Mutating an antibody Fv against a SnoaL-like protein

The target, a SnoaL-like protein from Microbacterium agarici: MEINLPSDCGNAPRTIIVGEFVAKWAQGESDAVAEWLADEARWSIVGEGTHLGPRGSREAIPRITAERLDVLSIVAHGRFASCDGYLEAGTTRIAFSHVFRFAGASKSAKVAELRTYLVQTS

The starting Fv, with heavy (HC) and light (LC) variable domains: VH: EVQLLESGGGLVRPGGSLRLSCAASEFTFDDYYMVWVRQAPGKGLEWVSAISYDGSNTYYADSVKSRFTISRDNSKNTLYLQMNSLRAEDTAVYYCARNIGPRSDASDLWGRGTLVTVSS VL: QSVLTQPPSVSAAPGQKVAVSCSGSSSNIGASYVSWYQQLPGTAPKLLIYDNKPASSGIPDRFSGSKSGTSATLGITGLQTGDEADYYCGTSTILPRREVFGGGTRLTVL

Modelled complex:
Amino acid sequence: MEINLPSDCGNAPRTIIVGEFVAKWAQGESDAVAEWLADEARWSIVGEGTHLGPRGSREAIPRITAERLDVLSIVAHGRFASCDGYLEAGTTRIAFSHVFRFAGASKSAKVAELRTYLVQTS
Amino acid sequence: EVQLLESGGGLVRPGGSLRLSCAASEFTFDDYYMVWVRQAPGKGLEWVSAISYDGSNTYYADSVKSRFTISRDNSKNTLYLQMNSLRAEDTAVYYCARNIGPRSDASDLWGRGTLVTVSS
Amino acid sequence: QSVLTQPPSVSAAPGQKVAVSCSGSSSNIGASYVSWYQQLPGTAPKLLIYDNKPASSGIPDRFSGSKSGTSATLGITGLQTGDEADYYCGTSTILPRREVFGGGTRLTVL
Repeated sequence: MEINLPSDCGNAPRTIIVGEFVAKWAQGESDAVAEWLADEARWSIVGEGTHLGPRGSREAIPRITAERLDVLSIVAHGRFASCDGYLEAGTTRIAFSHVFRFAGASKSAKVAELRTYLVQTS
Repeated sequence: EVQLLESGGGLVRPGGSLRLSCAASEFTFDDYYMVWVRQAPGKGLEWVSAISYDGSNTYYADSVKSRFTISRDNSKNTLYLQMNSLRAEDTAVYYCARNIGPRSDASDLWGRGTLVTVSS
Repeated sequence: QSVLTQPPSVSAAPGQKVAVSCSGSSSNIGASYVSWYQQLPGTAPKLLIYDNKPASSGIPDRFSGSKSGTSATLGITGLQTGDEADYYCGTSTILPRREVFGGGTRLTVL
């Protein structure tokens, strides 16, 4: 998989964590993603379902076997973060946005809430 | 040797109800999404419903939405389909199936099916 | 009717080869795996090919799958009378999450 992360979003620990999270998510590495989820985490794939706890990563990884991930932006402020971008396979393109709420302000805090928006654009 | 076995099919009048069961054995039931697929006599396969491994998410074909309820009891390794407000168009063999994995809707294990006939 | 389009029937003599086509769209075959199911007369479907590979080690290698764009093909070589069955392609939609099937292709071995 080709992975393109933005170069202009700074090097704050939470920005780096989100970049690593979305890369592992795009690769379908559910165990790696689960390590960031709090025990009571709620991960909503908006319009599809809500998945609870670290096991929810097994449900929330992409159903597309992507060849390319392009992350356009990563924004972090306090215990919130977001990112957006595209997954691609062949002629198919899925736009995504993730909105994170961490359990606290520390860099080691786990994800408490995650909302993922998916839109097929081609 | 039989890993999925459906039961509860039968003859019912339009507007009636039936509950299908599917007993699973010889695999870890709560690691898998489970699925109902039906086949009307002489017709093709139609996906009906699916349920996540812990039952927290359910999915339905538009043709059965609001009338059918999929559920599971992981302590009994059993999948269910509650069918209400049955119509003649629901007449089919109903197959219980196991999804190959969480990233896929393909089914690698199928029961032998149970016949539901909706007729006046 | 069916989201995926298959020819209603194909036929060939024993020992020959056939191809069964399956046509979809960018929102299904174009974005996802393709599966092929064999349904022998009077039996439940059996997963034959998943993501262009045999579904299990018991599947003869004369069965093969391929996918190009929004279309898929099941290839069967060395036809035997026991291959006479209905064949269904399947795939998932990305949004909403569900499996969709082709209408089925009846293979007759003459």

The site spanned a strand from E48 to L52, a helix bearing R55, R58 and E59, a loop from I61 to T65, and a patch around T92, I94, L118 and Q120. Binder residues are marked HC or LC and numbered sequentially along each chain, not by an antibody scheme; unmarked residues are the target's. Every structure and outcome here is a model's prediction rather than an experimental result. Each round was compared with the baseline, the best design up to then.

Round 1 combined HC D30→E, LC S26→V and LC S92→G, and predicted binding deteriorated. The backbones of HC D30 and LC S26 had hydrogen-bonded to R55 and Q120 respectively, while LC S92 grazed R63. The mutant could not be placed reliably, and no single mutation could be blamed.

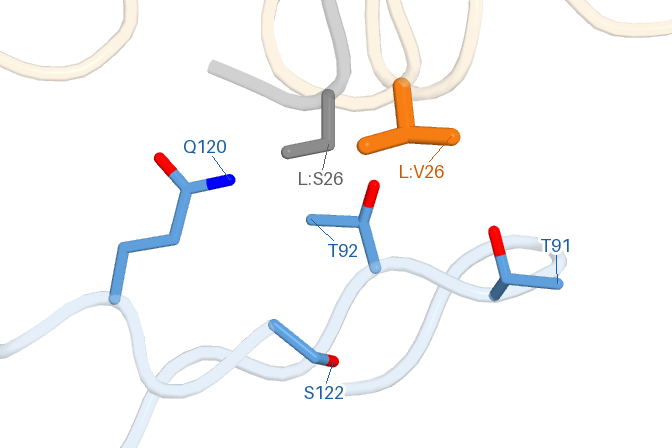
LC S26→V near T91, T92, Q120 and S122, with the old side chain gray, the new one orange and the target's residues blue. In every panel, a dashed line is a polar contact in that particular model; some don't hold up in repeat predictions, and the text doesn't count them.

With HC D105→P in round 2, the modelled complex appeared about as stable as the baseline. The CDR-H3 aspartate's salt bridge to R63 disappeared, but HC D31 and HC Y53 picked up R58, which may have compensated.

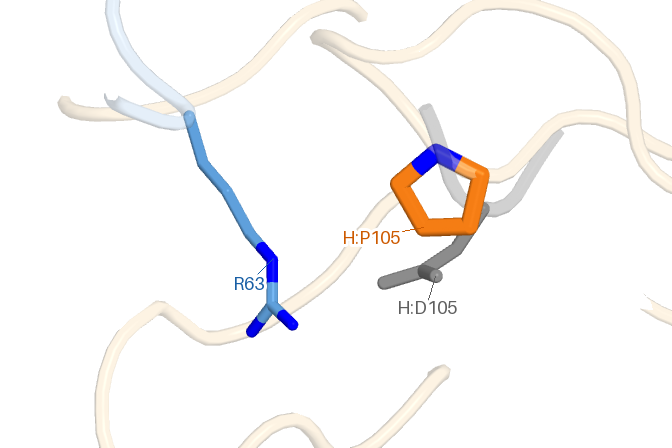
HC D105→P beside R63.

In round 3, the predicted effect of HC Y33→F was roughly neutral. Removing the hydroxyl cost a hydrogen bond to E59 but left the ring against that residue, suggesting that the ring mattered more.

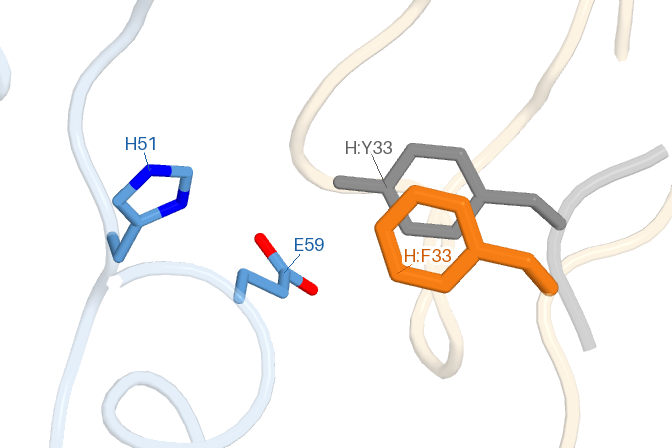
HC Y33→F beside H51 and E59.

Carrying LC A31→V in round 4, the binder was essentially unchanged in predicted binding. Alanine in CDR-L1 had rested on T92, and valine also reached I64. The extra bulk fitted without evident benefit.

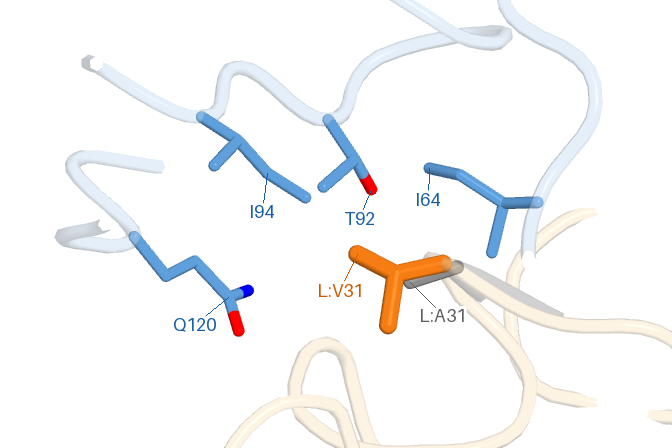
LC A31→V among I64, T92, I94 and Q120.

Round 5 tried HC Y59→H, and predicted binding stayed about level. The CDR-H2 tyrosine only brushed E48 and H51, and histidine brushed E48, so there was probably little to lose in this pose.

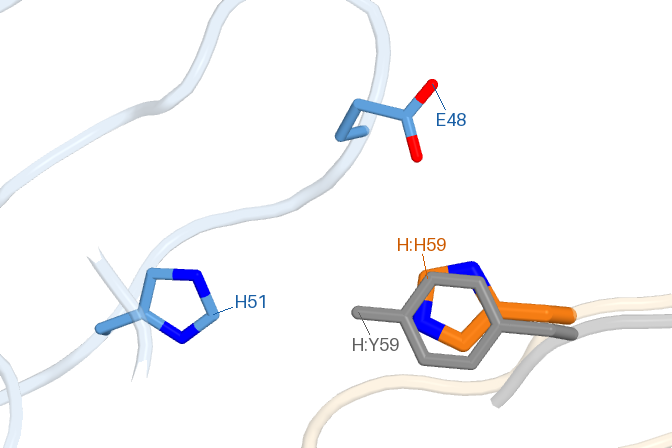
HC Y59→H near E48 and H51.

With LC R97→Y in round 6, the modelled complex appeared less stable. This CDR-L3 arginine had made a backbone hydrogen bond to E48 and lain against R63 despite their like charges. A positive charge may suit the neighboring E48 and E59, but the mutant's pose was too uncertain to confirm that.

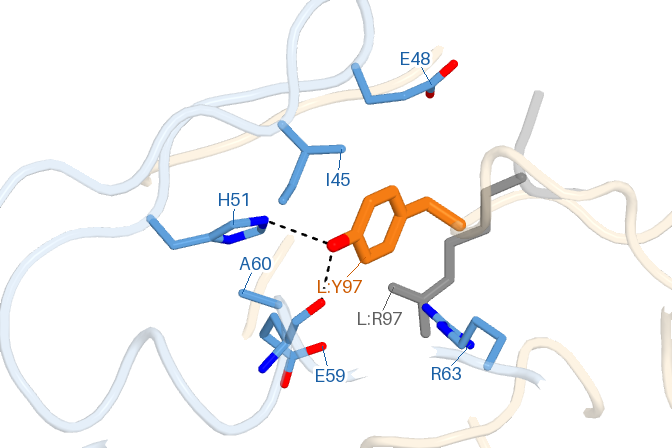
LC R97→Y near E48, H51, E59 and R63.

In round 7, the predicted effect of HC D105→N was detrimental. The neutral amide reduced the R63 salt bridge to a glancing contact, while LC Y33 gained a hydrogen bond to T65. Proline had also given up the bridge, so the charge seemed useful but replaceable; asparagine lacked the accompanying gains at R58.

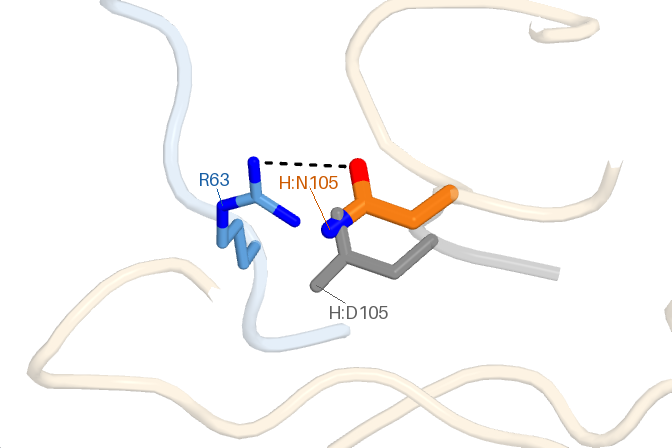
HC D105→N beside R63.

Carrying HC D31→W in round 8, the binder was impaired in predicted binding. The CDR-H1 aspartate had formed a salt bridge with R55, whereas tryptophan found no lasting partner. New contacts elsewhere, with E48 and T65, apparently could not replace the charge pair.

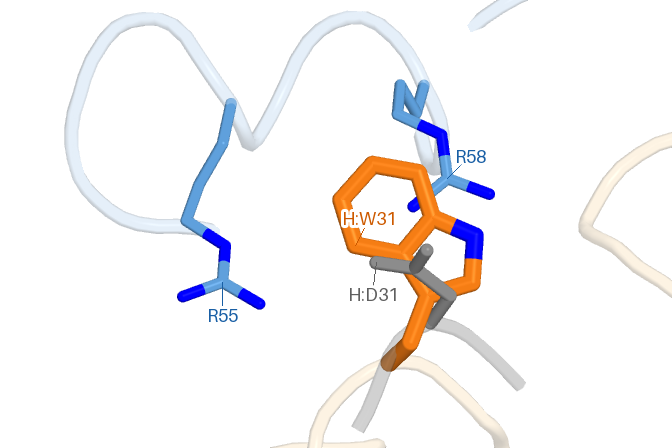
HC D31→W near R55 and R58.

Round 9 tried HC R103→G, and predicted binding improved greatly. The CDR-H3 arginine had lain against I61 and hydrogen-bonded to the P62 backbone; glycine only skimmed that area. HC P102 now settled against E59, LC S32 hydrogen-bonded to the R63 backbone and LC I94 met I64, although earlier hydrogen bonds to E59, T92 and Q120 were lost. Removing a long side chain plausibly let the surrounding loops seat better. This became the baseline.

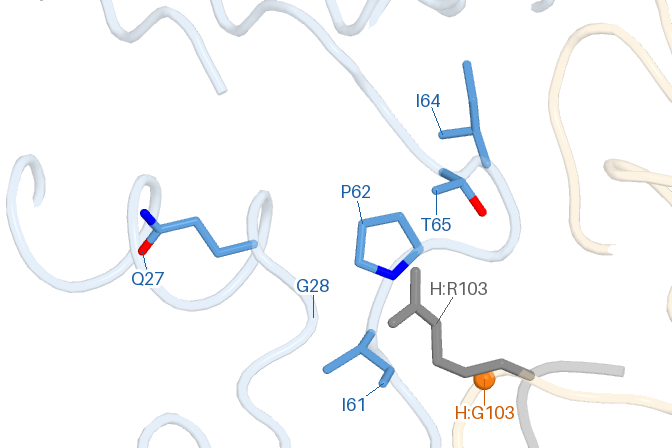
HC R103→G near I61, P62, I64 and T65.

With HC Y59→R, HC G101→R and HC P102→E together in round 10, the modelled complex appeared far less stable. HC R59 merely grazed E48, and HC R101 brought a positive charge close to R63. Proline had fitted against S30, R58 and E59, but glutamate retained only the like-charged E59. CDR-L1 also lost hydrogen bonds to R63 and T65. Repulsion was a plausible cause, though the mutations' shares could not be separated.

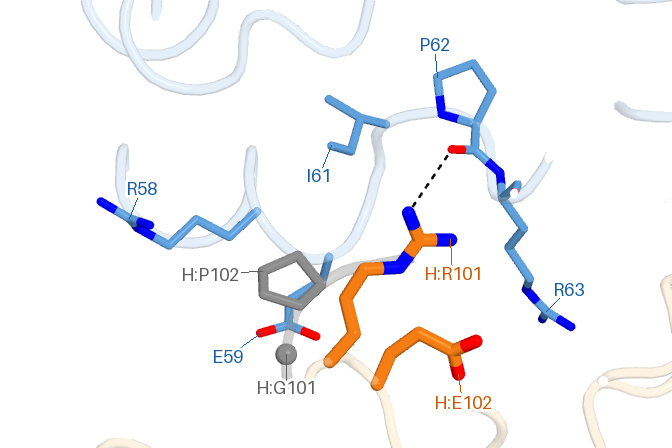
HC P102→E and HC G101→R near R58, E59 and R63, with the old binder laid onto the new pose.

In round 11, the predicted effect of LC P96→A was favorable. Proline had just brushed E48, and alanine just brushed R63. The gains lay elsewhere: HC Y59 hydrogen-bonded to E48, LC I94 leaned on R63, and LC L95 reached the target's I94. Removing the proline ring may have let CDR-L3 adjust. The mutation was kept.

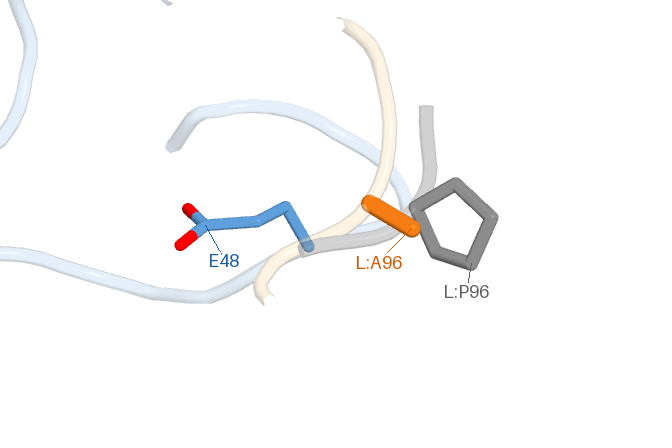
LC P96→A near E48.

Carrying HC Y53→H, HC S56→I and LC T93→E in round 12, the binder improved in predicted binding. In CDR-H2, tyrosine had contacted G56 and hydrogen-bonded to E59, whereas histidine lay against R55. Serine had grazed T50, whereas isoleucine made a hydrophobic contact with L52. LC position 93 had no consistent contact before or after. The L52 contact was an appealing explanation, but no mutation was tested alone. All three entered the baseline.

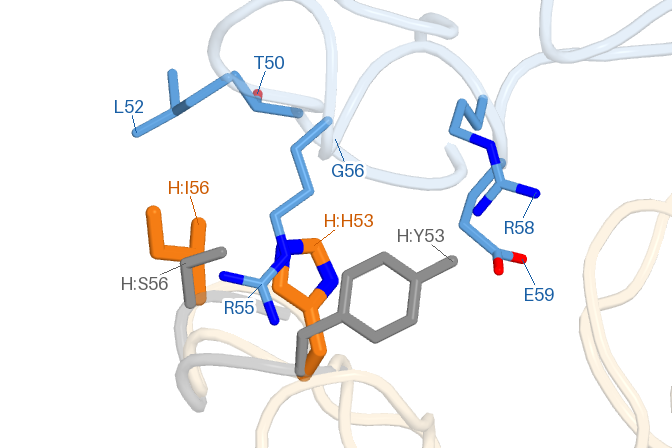
HC Y53→H and HC S56→I near T50, L52, R55 and E59.

Round 13 tried LC R98→G, and predicted binding held about steady. Arginine had no persistent contact, and glycine hardly met R63. LC S92 gained a hydrogen bond to R63 as LC S32 lost its own, perhaps an even trade. The baseline stood.

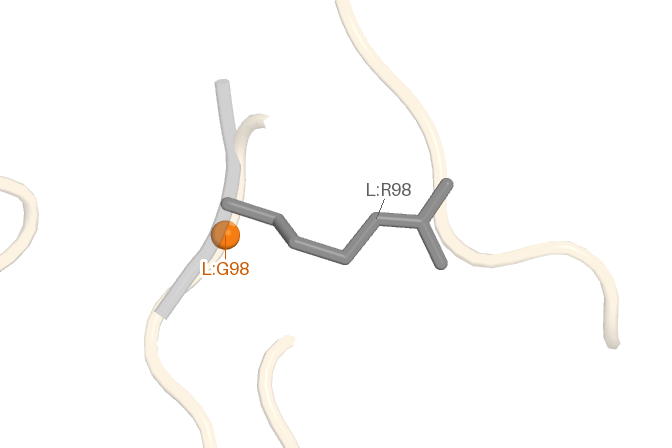
LC R98→G, with no target residue close enough to be drawn.

With HC D31→A in round 14, the modelled complex appeared far less stable. Its salt bridge to R55 vanished, as did neighboring HC D30's salt bridge and backbone hydrogen bond to the same arginine. Since both a large and a small uncharged replacement had fared worse, the missing charge seemed more important than size.

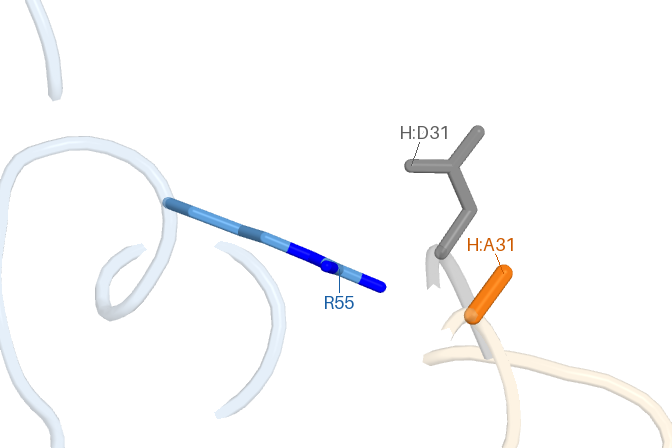
HC D31→A beside R55.

In round 15, the predicted effect of HC Y59→R alone was detrimental. By then tyrosine lay against E48 and hydrogen-bonded to it; arginine, despite its complementary charge, only grazed it. LC R97 also lost a salt bridge to E59. Histidine had been tolerated before this E48 bond formed, so the position may prefer a ring, or may have mattered only once engaged.

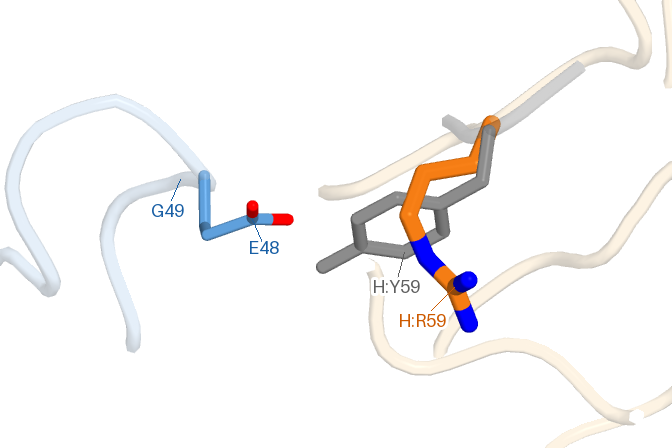
HC Y59→R near E48 and G49.

Carrying LC Y33→F in round 16, the binder was severely impaired in predicted binding. Tyrosine had only skirted T65, and phenylalanine sat more firmly against it, so local contacts did not explain the drop. Farther away, HC D30 lost its hold on R55 and HC Y59 its hydrogen bond to E48, hinting at a shifted pose.

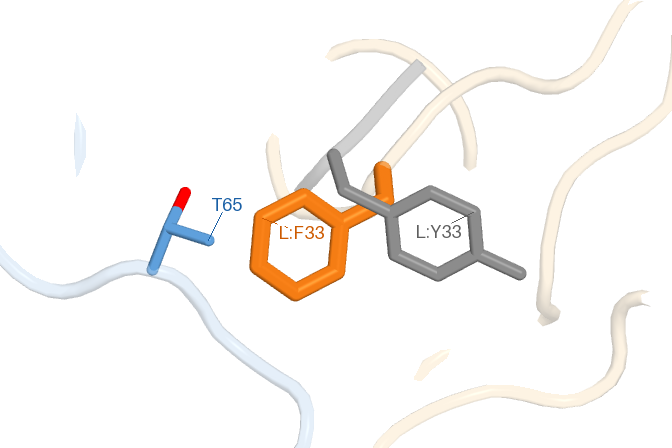
LC Y33→F beside T65.

The best design was the baseline from round 12, carrying HC Y53→H, HC S56→I, HC R103→G, LC T93→E and LC P96→A. It was predicted to bind far better than the start, with a confidently modelled interface.

Its sequence: VH: EVQLLESGGGLVRPGGSLRLSCAASEFTFDDYYMVWVRQAPGKGLEWVSAISHDGINTYYADSVKSRFTISRDNSKNTLYLQMNSLRAEDTAVYYCARNIGPGSDASDLWGRGTLVTVSS VL: QSVLTQPPSVSAAPGQKVAVSCSGSSSNIGASYVSWYQQLPGTAPKLLIYDNKPASSGIPDRFSGSKSGTSATLGITGLQTGDEADYYCGTSEILARREVFGGGTRLTVL

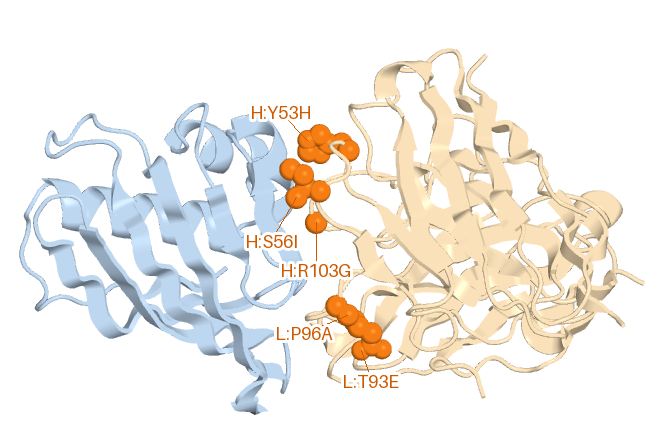
The whole final complex, with the target pale blue, the binder pale orange and side chains that differ from the start as orange spheres.

For this target, the predictions favor acidic side chains facing its arginines: aspartate at HC 31 above all, alongside HC D30 at R55, with the more negotiable HC D105 at R63. Around E48 and E59 they favor tyrosine at HC 59, an aromatic ring at HC 33 and arginine at LC 97. Nonpolar contacts completed the modelled interface, with HC P102 against the helix, HC I56 on L52, and LC I94 and LC L95 on the surface formed by I64, I94 and L118, though none of these was tested singly.

The predictions also favor glycine over arginine at HC 103 and alanine over proline at LC 96, apparently to let neighboring residues fit. They argue against removing the charge at HC 31, putting asparagine at HC 105 or arginine at HC 59, and dropping the LC Y33 hydroxyl. More tentatively, they discourage new CDR-H3 charges that face like charges at E59 and R63.